# Recognizing a DUF2470 Domain: A Nanobody Case Study

The target is a DUF2470 domain-containing protein from Actinomycetes, and the binder is a nanobody. Both chains are numbered sequentially as shown.

Target sequence: MTGRPHRTAPDDAGHPSDADPGKPLDADAGQPFDADTVHAVCRHMNADHADDSLLICRTLGGCPDATRARATGLDADGMDFAVAVAGIEVPVRIPFARRISERAEIRQEVVRMYEQACDALGVPPRSAERNSRSRPGLK

Starting binder, the first reference: EVQLVESGGGLVQAGGSLRLFCAASGFTVSDYVMAWLRQAPGKRREWVALILRNGITLYADSVKDRFTISRDNAKNTVSLQMNSLKPEDTAIYFCARLTDDGDDLWGQGTQVTVSS

The two are predicted to dock like this:
């Protein structure tokens, strides 16, 4: 059992056959991000945007009780987080609004998810908060 | 007084099913994150399933698709349906009310033994 839930080896992929050869007709249009890109995005989110990740997981992730969220991965269809809920770390997956293929789209999707989370809570997005005087502990 | 009382444990053959129940008193289960955890001999207590205040359920990888946590708000109970049981599911199962500050409330536990 790995320390990251839902990130198990191929035995979770229980393929009954190799009828899925991994050669879709439009593979060039749907290319996944390489590991270095995923690592860099997750590191940036965790270093600079941890509060955004928490807000997203509390709302879009269905975990209003979450106290911490750490980005652990992403692919063309969504982003993965390790989320602390009542002292337990659980996996949370947030789908993107659409399948993406470009690095710039990752930032666009993260911004959109953050703005959607703010809307769900009825709070102004960070740009308004960043422009106001510091109010520590207030969310 | 607040308390949790588990029931439904027992001896069951591998591949069988068992349903655990947790009766809560002194508080409303839907106001909290409720959980089932288990402790096998010689191992640390591990979480098995959570049900969040909004009703969303989460499962440990080892039990996903075999176990189902549910909540009956009218009876103020939480239950765990366990299907396709394996010998490695043998443990004491605990119902818990979890909080952010670690001030958790636990039941006494109910033994589940899965024989091959």

The structures and binding outcomes described here are all computed by a structure prediction model, and no experiment has tested them.

## CDR1 and the floor of CDR2

The binder is changed by threonine in place of Val33, in CDR1. What follows for binding is a predicted impairment. In the reference, Val33 rests against the target's Asp65 and Ala86. With Thr33 the model no longer settles on a reliable placement, so no new contacts can be read. Threonine is close to valine in size, so the likely problem is its polar hydroxyl in a spot that suits a nonpolar side chain. The reference keeps Val33.

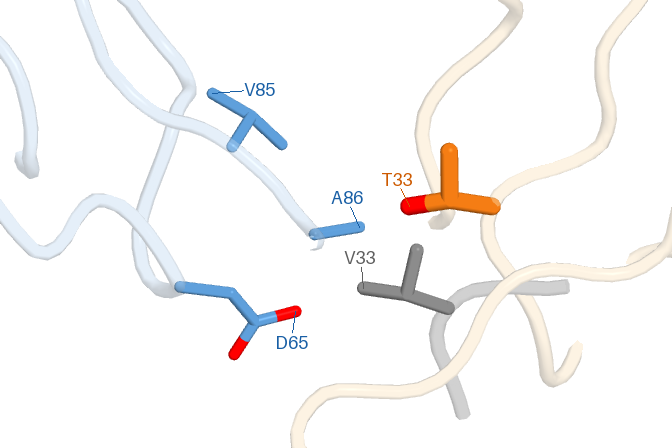
Threonine in place of Val33, with the old side chain in gray, the new one in orange and the target's Asp65, Val85 and Ala86 in blue. Throughout, dashed lines are the polar contacts of just the one model drawn; the text follows the consensus of the predictions, so the two can differ.

Note on asparagine in place of Leu52, in CDR2: predicted binding goes down. Leu52 makes only light contact with the target's Gly62, Cys63 and Val85, yet the mutant loses a dependable pose altogether. Asparagine is polar where leucine is greasy, which probably costs some of the nonpolar character this part of the interface relies on. Leu52 stays in the reference.

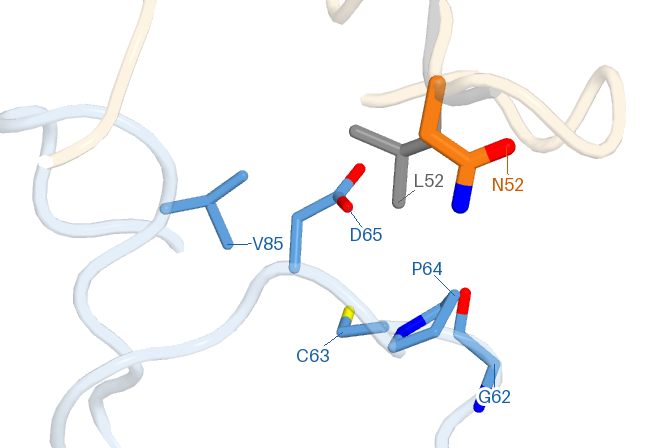
Asparagine in place of Leu52, laid onto the earlier design's pose, near the target's Gly62, Cys63, Pro64, Asp65 and Val85.

Probably, tyrosine in place of Leu50, also in CDR2, leaves the binder binding the target less tightly. Leu50 grazes the target's Ile88 and Val90, two nonpolar side chains. For Tyr50 the model offers no trustworthy arrangement. Tyrosine is larger than leucine and carries a hydroxyl, and either feature may fit poorly here. The reference is unchanged.

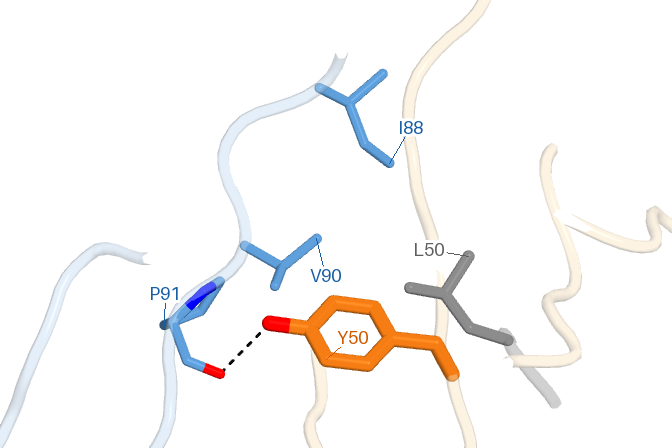
Tyrosine in place of Leu50, with the target's Ile88, Val90 and Pro91.

The binder is changed by asparagine in place of Val33, back in CDR1. What follows for binding is, again, a predicted impairment. The contacts at stake are those of Val33 with the target's Asp65 and Ala86, and the mutant's pose is too uncertain to show what replaces them. Asparagine is more polar than valine, and that is the likely difficulty beside Ala86. Val33 remains in the reference.

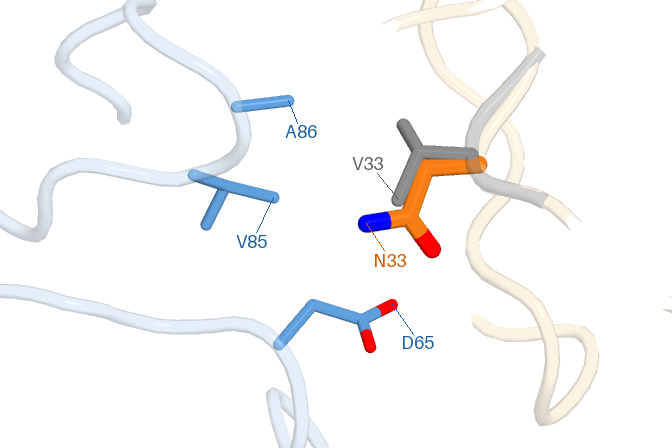
Asparagine in place of Val33, laid onto the earlier design's pose, near the target's Asp65, Val85 and Ala86.

## The CDR3 acid and the outer part of CDR2

Note on valine in place of Asp100, in CDR3: predicted binding goes down. Asp100 lies against the target's Thr67, a polar residue. Valine has neither the charge nor the hydrogen-bonding ability of aspartate, so it is probably a poorer partner for that neighbor. The model finds no firm pose for the mutant, and the reference retains Asp100.

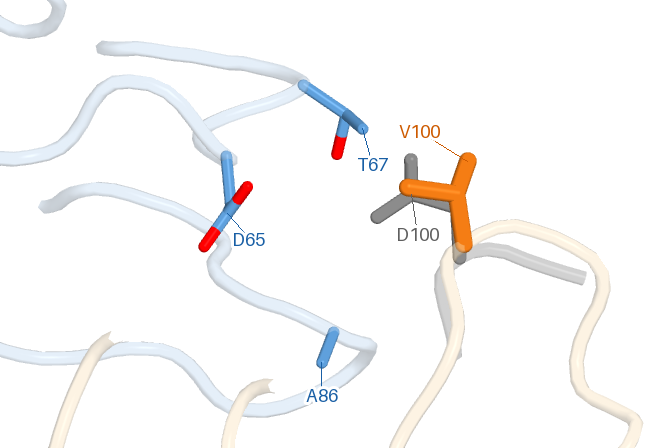
Valine in place of Asp100, laid onto the earlier design's pose, near the target's Asp65, Thr67 and Ala86.

Probably, arginine in place of Ile56, in CDR2, leaves the binder binding the target much more tightly. Ile56 rests on the target's Gly62. Arg56 keeps that contact and adds a side-chain hydrogen bond to the backbone of the target's Gly61, while the whole pose shifts somewhat. A long, polar side chain can do what isoleucine cannot: bond to exposed backbone. That is a plausible source of the gain, though the shift may contribute. This mutant becomes the new reference, and Arg56 is carried forward.

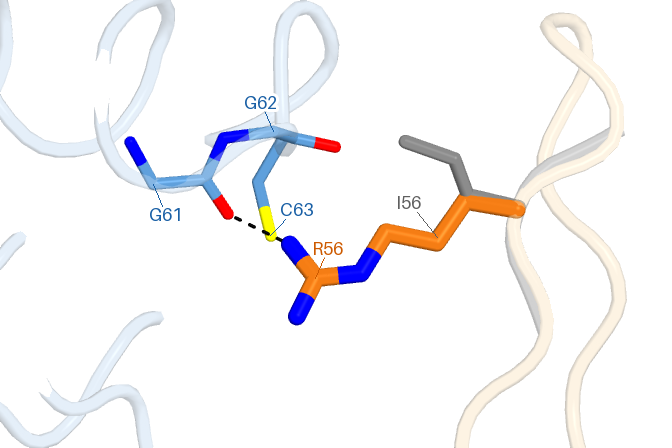
Arginine in place of Ile56, with the old binder laid onto the new pose, near the target's Gly61, Gly62 and Cys63.

## The nonpolar center: CDR3, CDR2 and CDR1

The binder is changed by alanine in place of Leu98, in CDR3. What follows for binding is a predicted impairment. In the new reference, Leu98 sits against the target's Ile88. Ala98 loses that contact and only brushes Ala86. The pose shifts, and Val33 picks up the target's Asp65, but this does not make up for the loss. The short alanine side chain probably leaves too little nonpolar surface for Ile88. Leu98 stays.

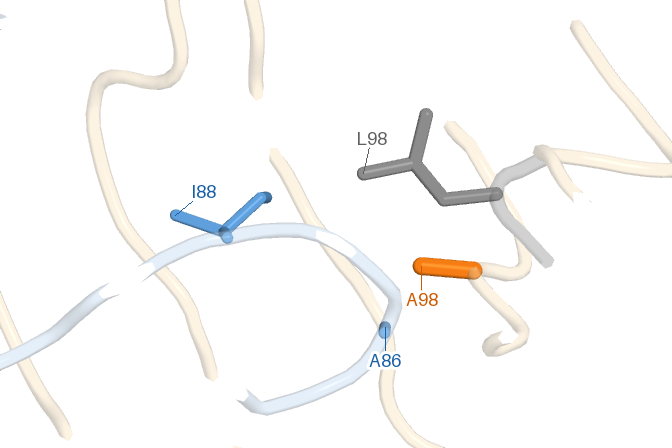
Alanine in place of Leu98, with the target's Ala86 and Ile88.

Note on alanine in place of Leu50, in CDR2: predicted binding goes down. Leu50 now rests firmly on the target's Ile88, and Ala50 touches it only faintly. The pose shifts as well, and the binder's framework residue Trp47 lets go of the target's Val90. Lost nonpolar bulk is the likely cause. With tyrosine also predicted to be worse here, leucine appears to have a suitable size, and the reference keeps it.

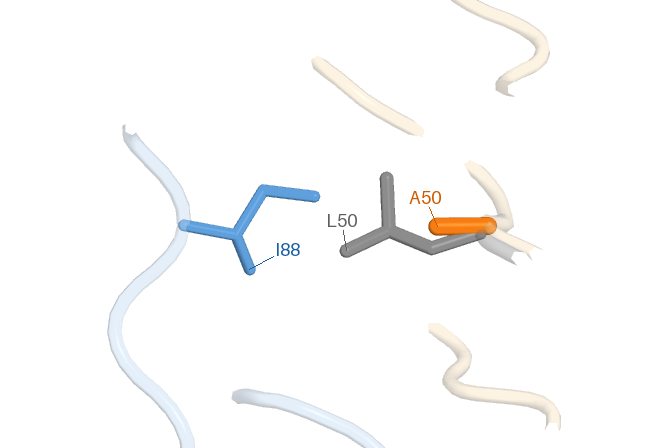
Alanine in place of Leu50, with the old binder laid onto the new pose, near the target's Ile88.

Probably, tryptophan in place of Val33, in CDR1, leaves the binder binding the target far less tightly. Val33 lies against the target's Ala86 in this reference. Tryptophan is nonpolar in the main, so polarity is not the obvious objection this time. Its size is: the space that holds valine may not admit so large a ring system. No reliable pose emerges, and Val33 stays.

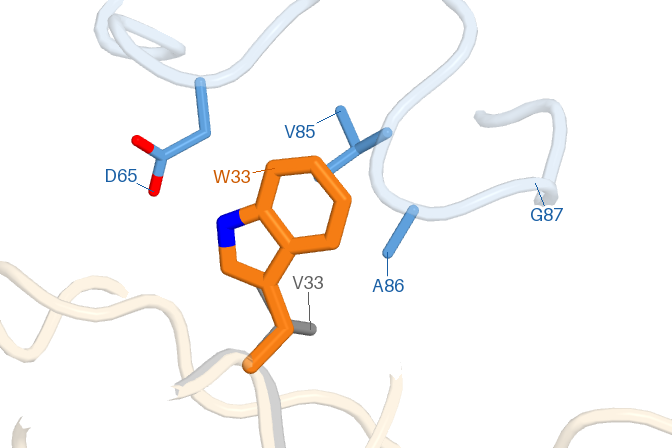
Tryptophan in place of Val33, laid onto the earlier design's pose, near the target's Asp65, Val85, Ala86 and Gly87.

## The far side of CDR3, and CDR2 again

The binder is changed by leucine in place of Asp104, late in CDR3. What follows for binding is a severe predicted impairment. Asp104 has no steady contact with the target, and the mutant has no dependable pose, so the contacts do not explain the result. The replacement removes a negative charge, which may matter within the binder itself, but that is only a possibility. The reference keeps Asp104.

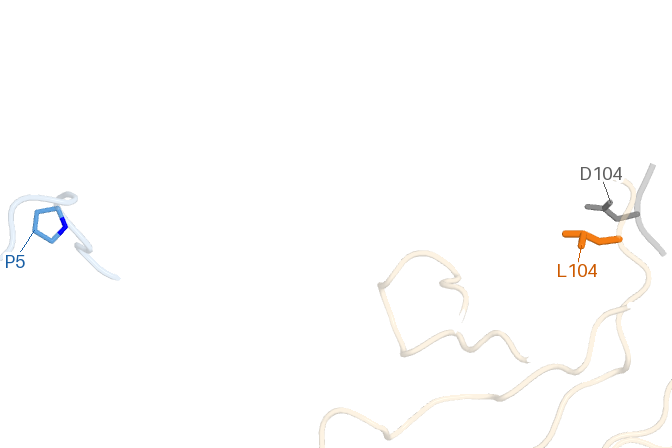
Leucine in place of Asp104, with the target's Pro5.

Note on tyrosine in place of Leu52, in CDR2: predicted binding goes down sharply. Leu52 rests on the target's Cys63. In the mutant the binder docks differently, and Tyr52 meets the target's Asp119 and Pro125 while its side chain hydrogen-bonds to the backbone of Val123. New contacts are therefore no proof of a better interface. Tyrosine is bulkier and more polar than leucine, so it probably suits the original site less well. Leu52 is retained.

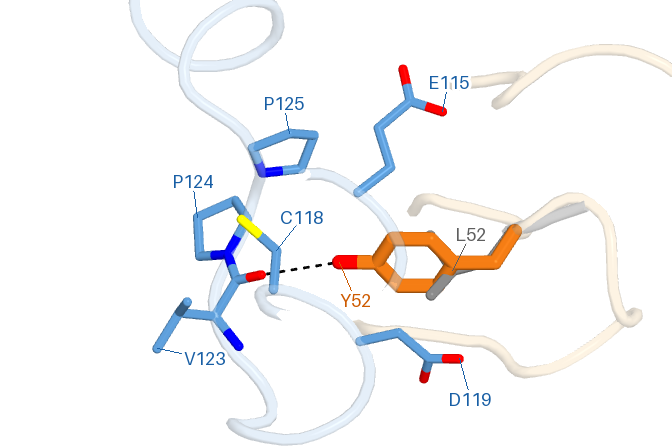
Tyrosine in place of Leu52, with the old binder laid onto the new pose, near the target's Glu115, Cys118, Asp119, Val123, Pro124 and Pro125.

Probably, asparagine in place of Asp101, in CDR3, leaves the binder binding the target about as tightly. Neither side chain has a steady contact with the target, although the pose shifts a little. Removing a charge that meets no partner on the target would be expected to matter little. With no predicted gain, the mutant is not adopted, and Asp101 stays in the reference.

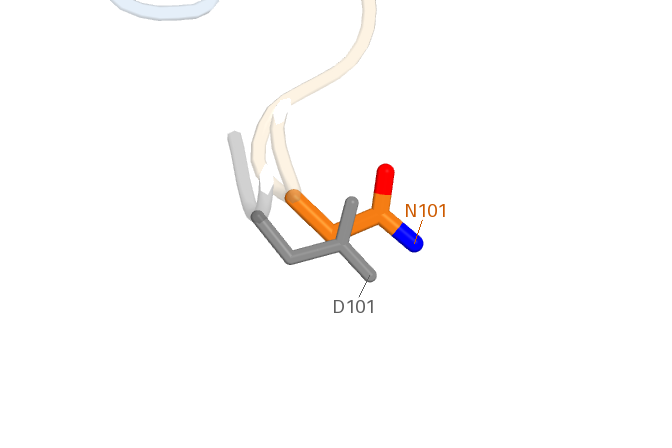
Asparagine in place of Asp101, where no target residue is close enough to be drawn.

## The CDR2 turn and the CDR3 leucine

The binder is changed by leucine in place of Asn54, in CDR2. What follows for binding is a severe predicted impairment. Asn54 lies against the target's Pro64 in the reference, and in the starting design its side chain hydrogen-bonds to the backbone of Gly62. Leucine is similar in size but cannot form such a bond, which is the probable weakness. The mutant's pose is unreliable, and Asn54 stays.

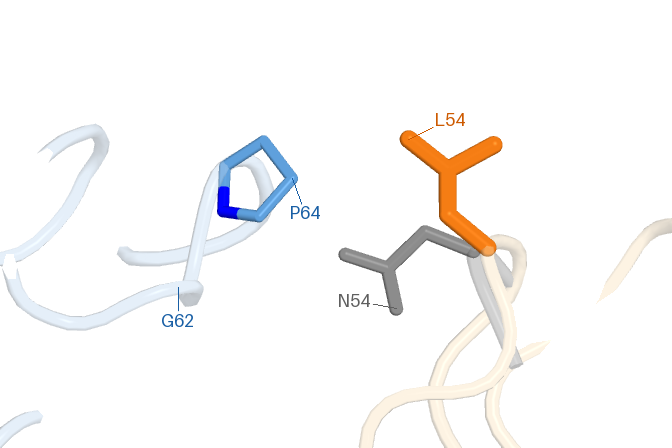
Leucine in place of Asn54, with the target's Gly62 and Pro64.

Note on serine in place of Leu98, in CDR3: predicted binding goes down sharply. Leu98 covers the target's Ile88, and serine is both smaller and more polar. Alanine, small but nonpolar, is also predicted to be worse here, so lost bulk probably matters and added polarity may make things worse. The model cannot place this mutant with confidence. Leu98 remains.

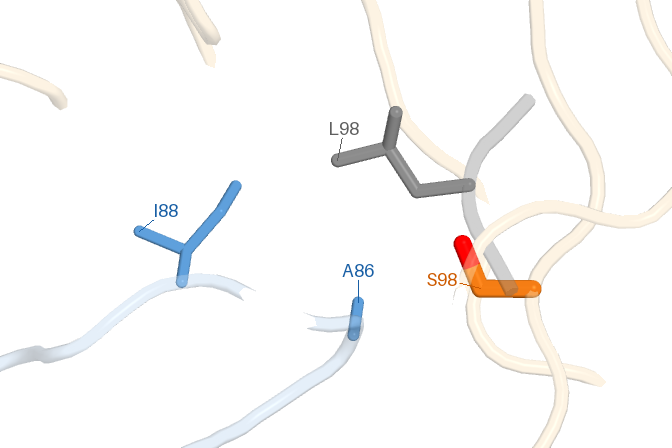
Serine in place of Leu98, with the target's Ala86 and Ile88.

Probably, tryptophan in place of Asp104, in CDR3, leaves the binder binding the target far less tightly. As with leucine at this position, the reference side chain has no steady target contact to lose, and the mutant's pose is not credible enough to interpret. Both replacements exchange a charged side chain for a larger, mostly nonpolar one, but the contacts do not show why that is costly. Asp104 stays.

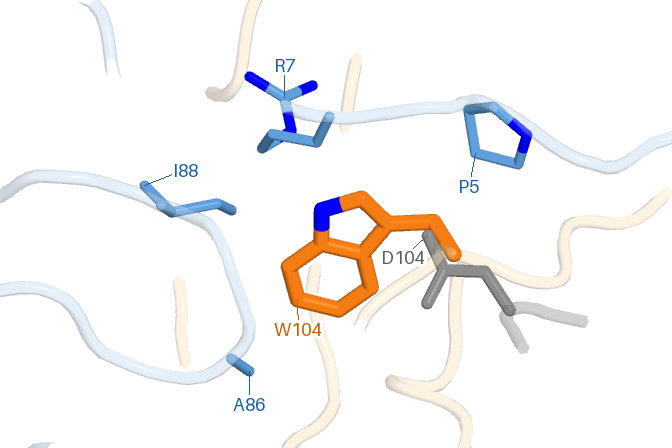
Tryptophan in place of Asp104, laid onto the earlier design's pose, near the target's Pro5, Arg7, Ala86 and Ile88.

The binder is changed by glycine in place of Asn54, in CDR2. What follows for binding is a severe predicted impairment. Gly54 merely skims the target's Gly62 and Pro64. In the shifted pose Val33 gains Asp65 and Arg56 gains Gly61, but Leu50 gives up Ile88. Glycine has no side chain with which to replace asparagine's contacts, a likely reason for the loss. The reference keeps Asn54.

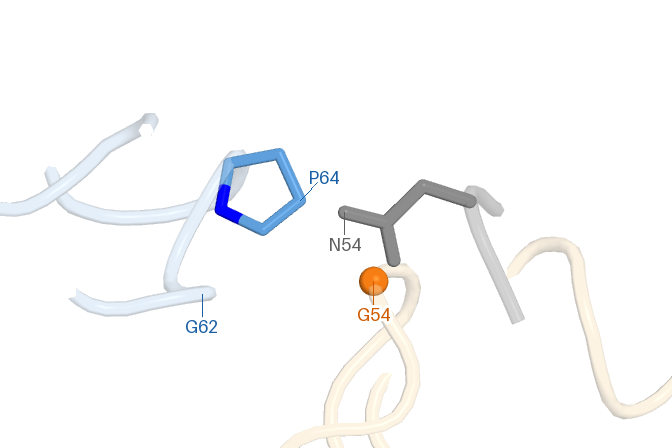
Glycine in place of Asn54, with the target's Gly62 and Pro64.

Note on phenylalanine in place of Leu58, at the end of CDR2: predicted binding goes up strongly. Leu58 rests on the target's Val90. Phe58 keeps that contact and adds Cys63 and Val92, with a shift in the pose. A broad aromatic ring can cover more nonpolar surface than leucine, which probably accounts for much of the gain. The mutant becomes the reference, carrying both Arg56 and Phe58.

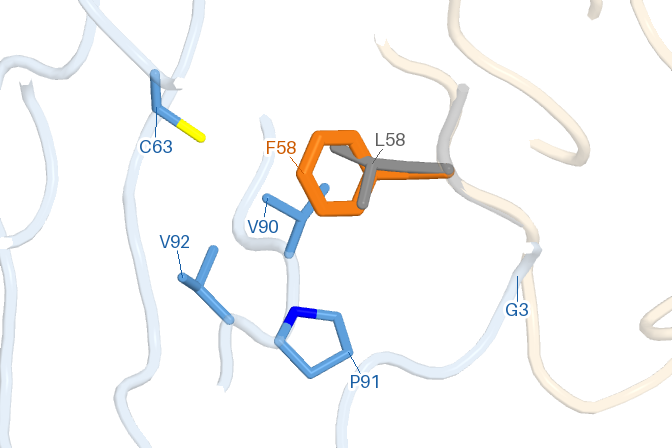
Phenylalanine in place of Leu58, with the old binder laid onto the new pose, near the target's Gly3, Cys63, Val90, Pro91 and Val92.

This is the best design overall, the starting binder with arginine at position 56 and phenylalanine at position 58, and it is predicted to bind far more tightly than the start.

Final binder sequence: EVQLVESGGGLVQAGGSLRLFCAASGFTVSDYVMAWLRQAPGKRREWVALILRNGRTFYADSVKDRFTISRDNAKNTVSLQMNSLKPEDTAIYFCARLTDDGDDLWGQGTQVTVSS

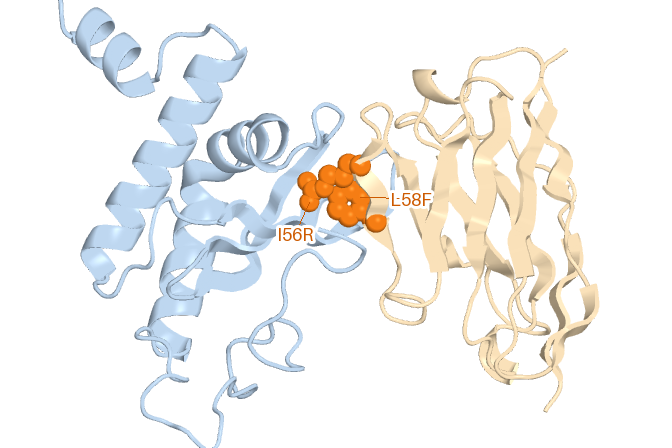
The whole final complex, with the target in pale blue, the binder in pale orange and the side chains that differ from the start as orange spheres.

## What this target wants from a binder

The predictions favor a nonpolar center ringed by polar contacts. Facing the target's Ala86, Ile88 and Val90, they favor a compact, nonpolar valine at position 33 and leucine at positions 50 and 98. Leucine also serves best at 52, near Cys63 and Val85. Polar replacements at 33, 52 and 98, undersized ones at 50 and 98, and bulky ones at 33, 50 and 52 are all predicted to weaken binding. Position 58 is different: there a large aromatic ring is favored, spanning Cys63, Val90 and Val92.

Around the target's Gly61 and Gly62, the predictions favor side chains that can hydrogen-bond to backbone: Asn54 and Arg56. Asp100 is favored beside Thr67 and Ala86, on the evidence of a single replacement. Trp47 and Arg53, the latter in a salt bridge with the target's Asp65, also belong to the final interface, but no replacement tests them.

Asp104 is best left alone, although its role is unexplained, whereas Asp101 appears to tolerate asparagine. The advice, then, is to match size and polarity position by position, and to be wary of a mutant that gains contacts by docking somewhere else.